The most distinctive residue of this site is a phenylalanine in a loop, the second of two in a row. It is large, aromatic and nonpolar, and it offers a binder something greasy to press against. It belongs to a tRNA (cytidine(34)-2'-O)-methyltransferase from Aeromonadales, and the sequence here may be one domain of that protein. The binder is a single small chain.

Target sequence: MINIVLYRPQMPQNAGNIIRLSANCGAKLHFVGPLDFFMDDKKMLRAGLDYHEIANLTVHTSFEKFMENMNPKRLIASTIHGTATPSDFSFEDEDFLLFGRETSGLPDEVMQIIPEKFRLRIPMVEKSRCLNLSNAVAVMAYEAWRQLGFIGAKLP

Starting binder sequence: MDEIVKILTEFSSSKKAAEFVKKNPELYEEVKEAYEKLVETGDSDEDKTNISILQLVLNVLKNQ

Backbone model:
Amino acid sequence: MINIVLYRPQMPQNAGNIIRLSANCGAKLHFVGPLDFFMDDKKMLRAGLDYHEIANLTVHTSFEKFMENMNPKRLIASTIHGTATPSDFSFEDEDFLLFGRETSGLPDEVMQIIPEKFRLRIPMVEKSRCLNLSNAVAVMAYEAWRQLGFIGAKLP
Amino acid sequence: MDEIVKILTEFSSSKKAAEFVKKNPELYEEVKEAYEKLVETGDSDEDKTNISILQLVLNVLKNQ
């Protein structure tokens, strides 16, 4: 089972989209506080999220507490400074996929604990804008799930 | 600072806080009252995180 980790997400619309995405792909979801929005924000909840979708969500009060609570064996960052692509990386069960803030990415103190081999960059054409957070999560989570054989999926 | 808020946020995650309240169901009304007060008065990032934890705890308990 893959874990999706949002570091201090800023936009409730992205948070809501990713809650749905996590339910679709059977991933556990973590928000790392402090948060800039409330969980009852209408922009976050406009999709009509179900109890079982929210039940897969855990909120941690800080990054330090997230690390203490989960003690991830592998913490893999999505970053524009990554040295490998998701398709060239070998994902494993129980991996933690870490995504930074929409406007600022991951802070230096978080990045310095992530080995270079666990820093991935989603390929984009030259001079393109950065991917929206929910799109970046979808690309990386589904590549990891594909490599794990889409375990638990209803396949065509 | 409401005592129940302090207790629940010291669990550091919404999952652990929900498990605590499940074992102590008499606390449900205190959690609900604390949530309502914090929504009314809170505006810091810490308050928003605490509100999120309380909301998730209440949501889990409501669906029990």

That phenylalanine is F38. Around it the target presents a loop from G33 to D40, a strand from L57 to H60, and helices that include D41, M44, Y51 and K65. R8 adds a positive charge. The binder meets this surface mostly with its helix 4, helped by the start of helix 2 and the loop before it. Both the structures and the binding effects described here are computed; however plausible, none has been measured. At each step, guess before reading the answer. The template is the best design so far.

Step 1. What happens when S14F, at the start of the binder's helix 2, and K48F, on helix 4, enter the template together?

Prediction: The pair is predicted to diminish binding, so the template stays. Binder S14 pairs backbone to backbone with target V59, and its side chain also hydrogen-bonds to V59's backbone. K48 lies against L35, D36, F37 and F38 and hydrogen-bonds to D36's backbone. The model gives no reliable placement for either phenylalanine. A likely factor is that phenylalanine's side chain cannot hydrogen-bond, though the two effects cannot be separated.

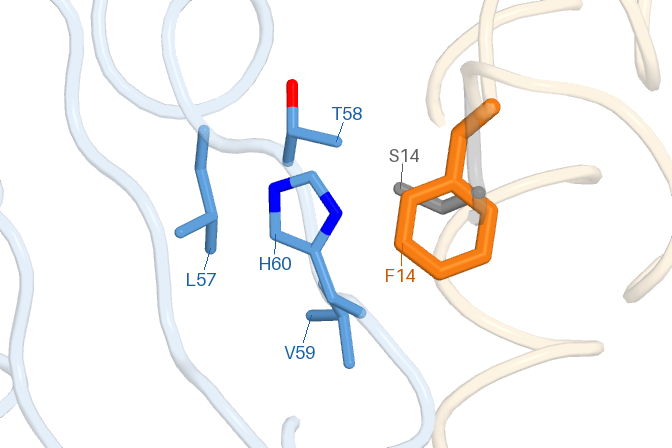
S14F on the binder, laid onto the earlier design's pose, with the old side chain in gray, the new one in orange and target residues L57, T58, V59 and H60 in blue. In every panel, a dashed line is a polar contact in that particular model; some don't hold up in repeat predictions, and the text doesn't count them.

Step 2. What does Q64H do, in the loop at the binder's C-terminal end?

Prediction: Affinity is expected to stay about level, and the template is kept. Q64 only grazes target Y51, and H64 has no lasting contact with the target. Elsewhere, D45 picks up L35 while S52 loses M39. Probably little changes because this side chain contributes little to begin with.

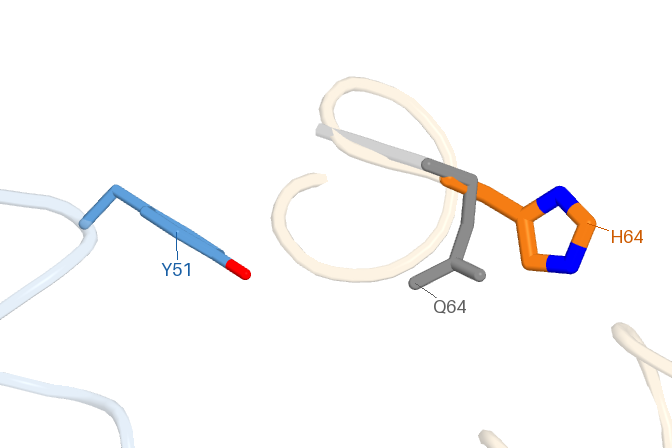
Q64H on the binder, near target residue Y51.

Step 3. How does the template respond to L56K, on helix 4?

Prediction: The modelled interface deteriorates, and the substitution is dropped. L56 packs against L57 and V59 on the target's strand. K56 has no dependable modelled position. The likely problem is a charged side chain placed where the neighbors are nonpolar.

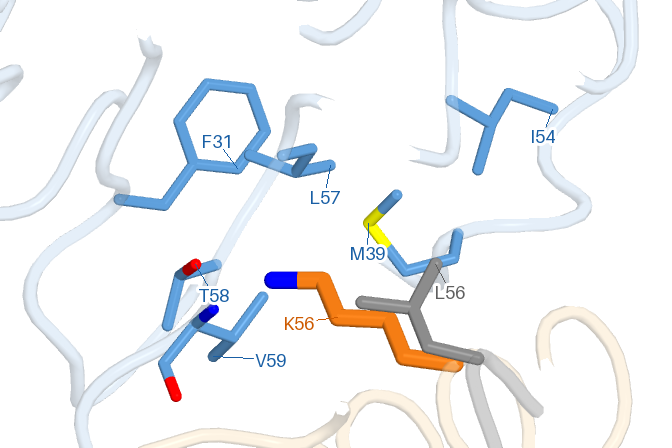
L56K on the binder, laid onto the earlier design's pose, with target residues F31, M39, I54, L57, T58 and V59.

Step 4. What if two neighbors on helix 4 change at once, S52I and I53Q?

Prediction: Predicted affinity decreases, and the template is unchanged. S52 rests on M39 and I53 on V59, both target residues; neither replacement is placed with confidence. Polar glutamine may suit V59 less well than isoleucine does, but this step cannot say which substitution does the harm.

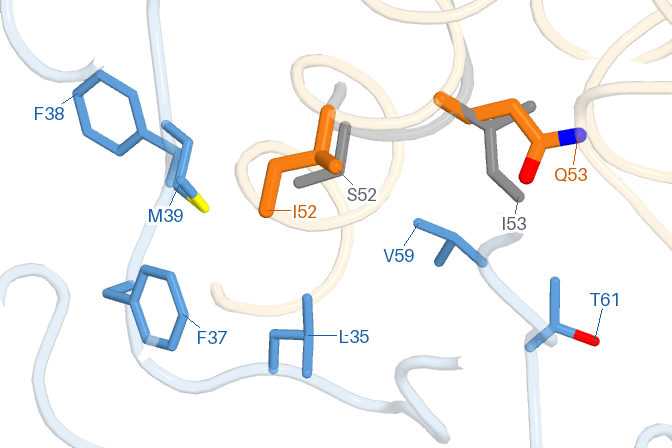
S52I and I53Q on the binder, with target residues L35, F37, F38, M39, V59 and T61.

Step 5. What follows from T49V, a swap between side chains of similar size on helix 4?

Prediction: This substitution is expected to reduce affinity, so T49 remains. Its side chain hydrogen-bonds to the backbone of target L35 and also packs against T61. V49 cannot be placed reliably. Since valine is close to threonine in size but cannot hydrogen-bond through its side chain, the lost bond is the likely reason.

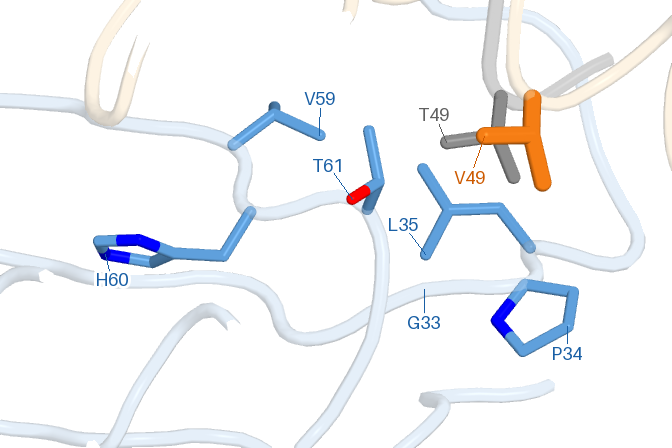
T49V on the binder, laid onto the earlier design's pose, with target residues G33, P34, L35, V59, H60 and T61.

Step 6. Helix 4 again: what does L56F do?

Prediction: Binding is predicted to weaken, and L56 stays in the template. Leucine's packing on target L57 and V59 gives way to a phenylalanine with no trustworthy pose. This side chain is still nonpolar, so its larger size may be the difficulty.

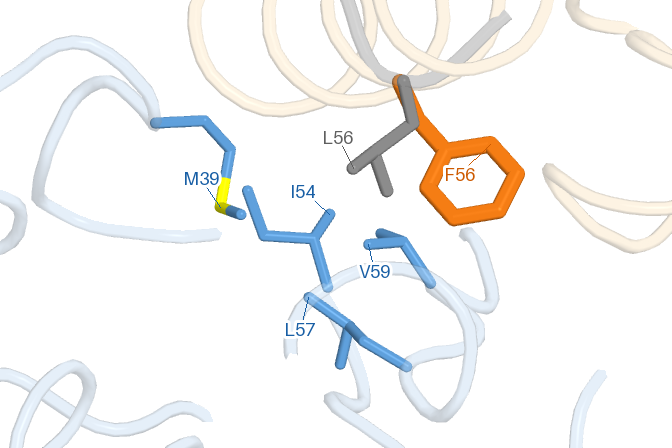
L56F on the binder, with target residues M39, I54, L57 and V59.

Step 7. What does N63V do, near the end of helix 4?

Prediction: The substitution is predicted to boost binding strongly, and the design carrying V63 becomes the template. N63 packs on target Y51; V63 packs on both Y51 and H52. Contacts also appear from S12 to T61, S14 to V59 and Q55 to D41, while D45 loses P34 and Q55 loses M39. A nonpolar side chain probably suits Y51's aromatic ring better than a polar one.

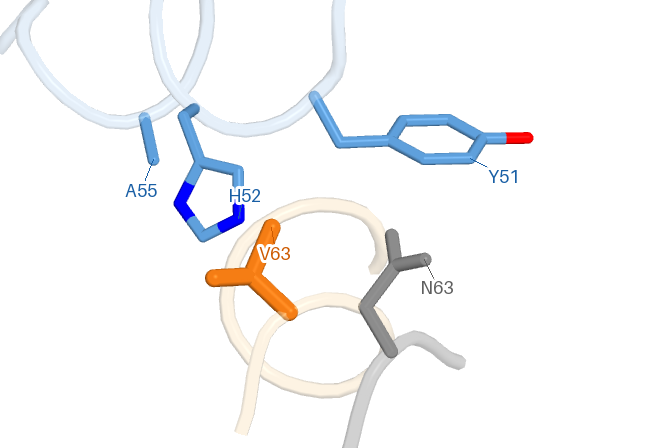
N63V on the binder, with target residues Y51, H52 and A55.

Step 8. With V63 in place, what does N59F do, one turn earlier on helix 4?

Prediction: The modelled interface gets worse, and N59 is retained. Its side chain hydrogen-bonds to the backbone of target Y51 and packs on Y51 and I54. F59 keeps both packing contacts and adds D41, but the hydrogen bond goes. So do S12's contact with T61, S14's with V59 and V63's with H52. The added bulk may not repay those losses.

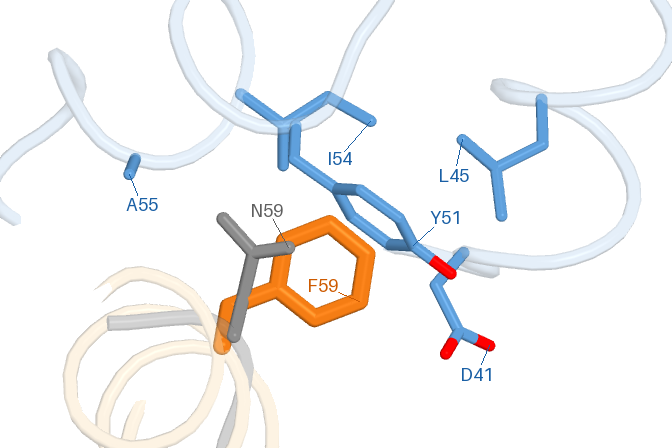
N59F on the binder, with target residues D41, L45, Y51, I54 and A55.

Step 9. What is the effect of Y35F, on helix 3, combined with D45L, on helix 4?

Prediction: Together they are expected to lower affinity, and the template holds. Y35 comes only marginally near target D41, and F35 makes no stable contact. D45 forms a salt bridge with R8 and packs on L35 and D36; L45 keeps only D36. S52 gains a hydrogen bond to M39's backbone, while S12 loses T61 and N59 its bond to Y51. Uncharged leucine cannot pair with R8, a plausible cause, though the pair is untested apart.

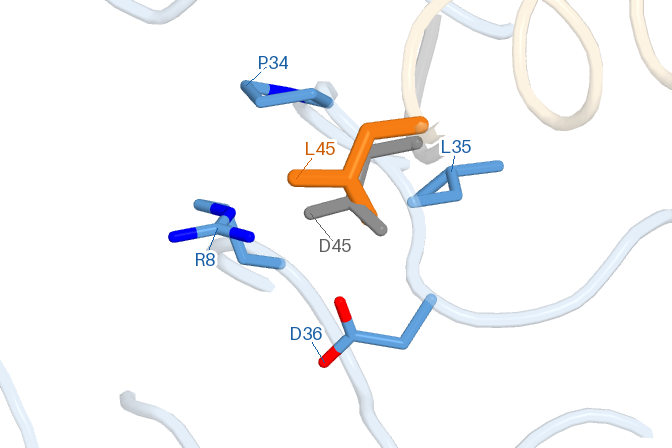
D45L on the binder, with target residues R8, P34, L35 and D36.

Step 10. What does L56V do at a helix 4 position already visited?

Prediction: Predicted affinity increases, and V56 joins V63 in the new template. Leucine touches target L57 and V59, whereas valine keeps only L57. Nearby, S52 gains V59 and V60 gains A55; Q55 loses D41 and N59 its hydrogen bond to Y51. A smaller nonpolar side chain may simply fit better here, in keeping with the poorer predictions for charged lysine and bulky phenylalanine.

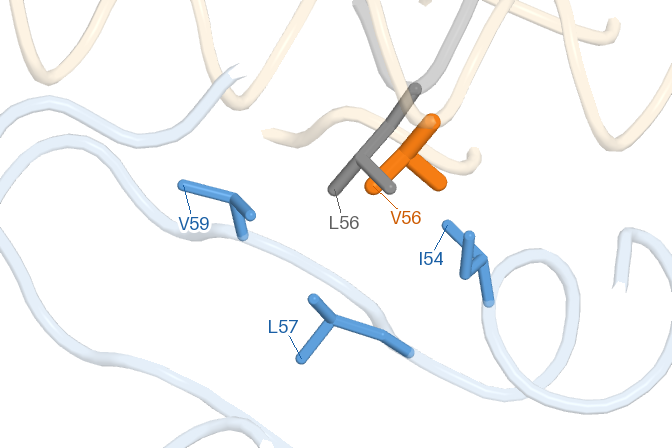
L56V on the binder, with target residues I54, L57 and V59.

Step 11. How do S14Y and K15Q, side by side at the start of helix 2, perform together?

Prediction: The pair is predicted to diminish binding severely, and the template is untouched. S14 holds V59 through backbone pairing, a side-chain hydrogen bond and packing, while K15 is merely close to T58. Neither new side chain has a credible pose. Tyrosine's bulk is a plausible culprit at 14, but K15Q came along with it, so the blame stays unassigned.

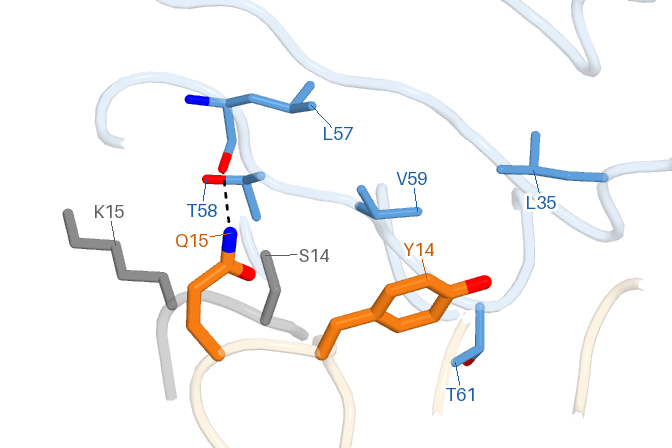
S14Y and K15Q on the binder, with target residues L35, L57, T58, V59 and T61.

Step 12. What do D45E and I53L, both on helix 4, do as a pair?

Prediction: The modelled interface improves, and both substitutions enter the template. E45 keeps the salt bridge with target R8 and the packing on L35 and D36, adding P34, although its negative charge lies close to that of D36. L53 packs on V59 just as I53 does. T49 gains T61, and S52 loses V59. Both replacements preserve the chemistry of the originals, which probably helps, but neither can claim the gain alone.

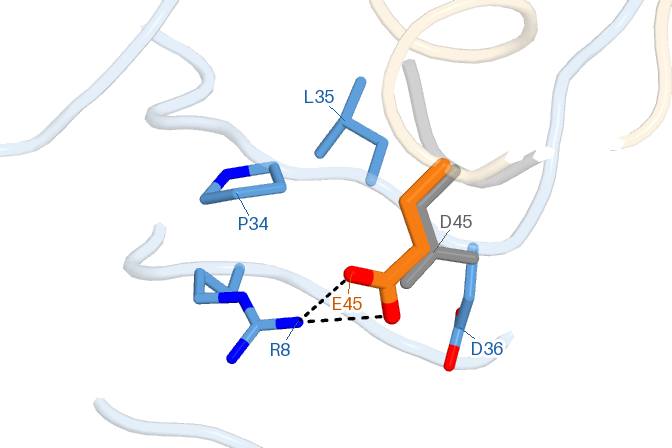
D45E on the binder, with target residues R8, P34, L35 and D36.

Step 13. What does Q55W do in the middle of helix 4?

Prediction: Binding is expected to be about the same, so Q55 stays. Its side chain hydrogen-bonds to the backbones of M39 and D40 and to D41, and packs on D40 and M44. W55 keeps the bond to D41 and packs on M39, D40, M44 and I54. S52 gains a bond to M39's backbone, while V60 loses A55 and V63 loses H52. Wider packing may roughly offset the lost hydrogen bonds.

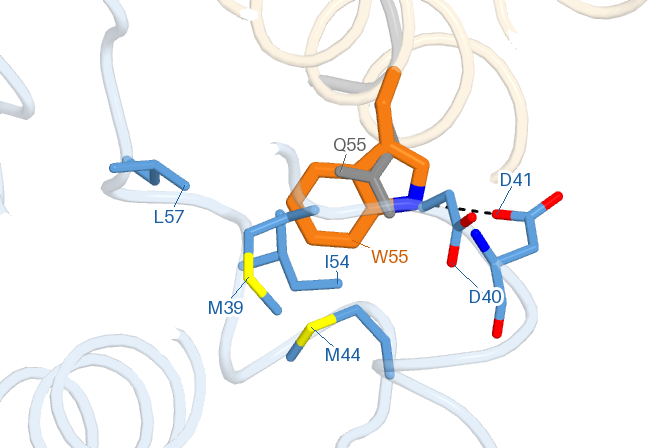
Q55W on the binder, with target residues M39, D40, D41, M44, I54 and L57.

Step 14. What does S13F do, in the loop before helix 2?

Prediction: Predicted affinity falls sharply, and S13 is kept. Serine sits only loosely near T58, V59, H60 and N69. F13 packs on T58, H60, N69 and M70, and N59 gains A55, yet S12 and K16 lose their hydrogen bonds to N69. The large ring probably disturbs that polar cluster.

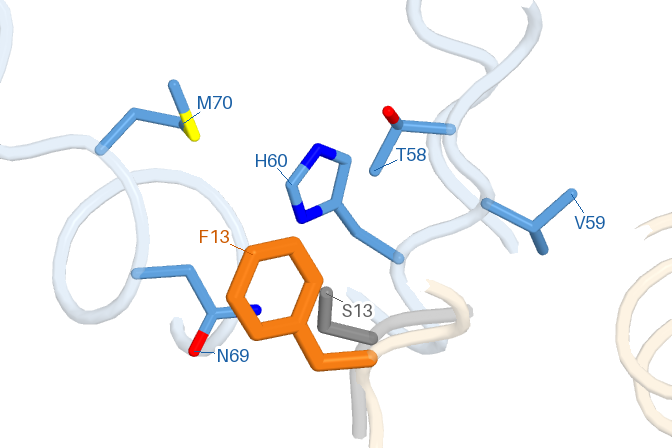
S13F on the binder, with target residues T58, V59, H60, N69 and M70.

Step 15. What happens with I51F, which places an aromatic side chain on helix 4?

Prediction: The substitution is predicted to impair binding, and I51 remains. Both side chains pack on target F38; the only listed loss is Q55's packing on D40. These contacts do not really explain the result.

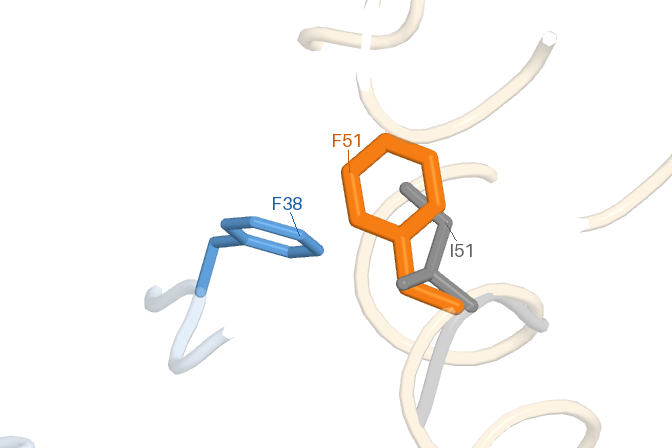
I51F on the binder, with target residue F38.

Step 16. What does V60L do, near the end of helix 4?

Prediction: The modelled interface deteriorates markedly, and V60 stays. Valine and leucine both pack on target A55, and E45 loses its contact with L35. That is too little to account for so large a drop; leucine's extra size may matter, but the contacts do not show how.

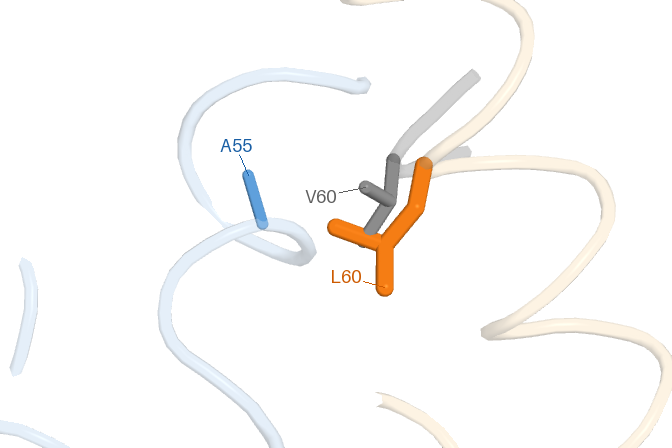
V60L on the binder, with target residue A55.

The best design overall is therefore the template from step 12, carrying D45E, I53L, L56V and N63V. It is predicted to bind far better than the starting design.

Final binder sequence: MDEIVKILTEFSSSKKAAEFVKKNPELYEEVKEAYEKLVETGDSEEDKTNISLLQVVLNVLKVQ

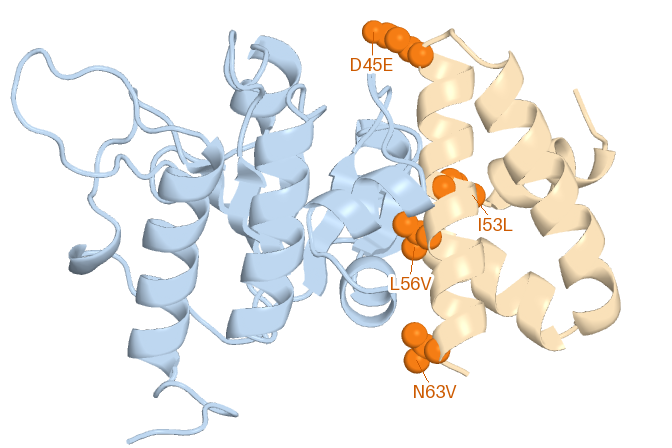
The whole final complex, with the target in pale blue, the binder in pale orange and the side chains that differ from the start as orange spheres.

What does this target want from a binder? The predictions favor a helix 4 that changes character along its length. Near its start, an acid at 45 answers R8, K48 reaches D36 and the two phenylalanines, and T49 needs its hydrogen-bonding side chain for L35. I51 covers F38, where a larger aromatic does worse. Position 53 faces V59 and seems to want a nonpolar side chain, though both substitutions there came with partners. Position 55 tolerates either glutamine or tryptophan.

Further along, size matters as much as polarity. Position 56 favors valine over leucine, and disfavors phenylalanine and lysine. Asparagine at 59 and valine at 60 both do better than the bulkier side chains tried. At 63, nonpolar valine against Y51 and H52 brings the clearest single gain.

At the other edge, S12 and K16 hydrogen-bond to N69, and S14 holds V59. The predictions favor keeping S13 small and suggest the same for S14, whose aromatic replacements were only tried alongside other changes. Above all, they advise against adding bulk merely to gain contacts: F13 and F59 both touch more of the target, and both are predicted to bind worse.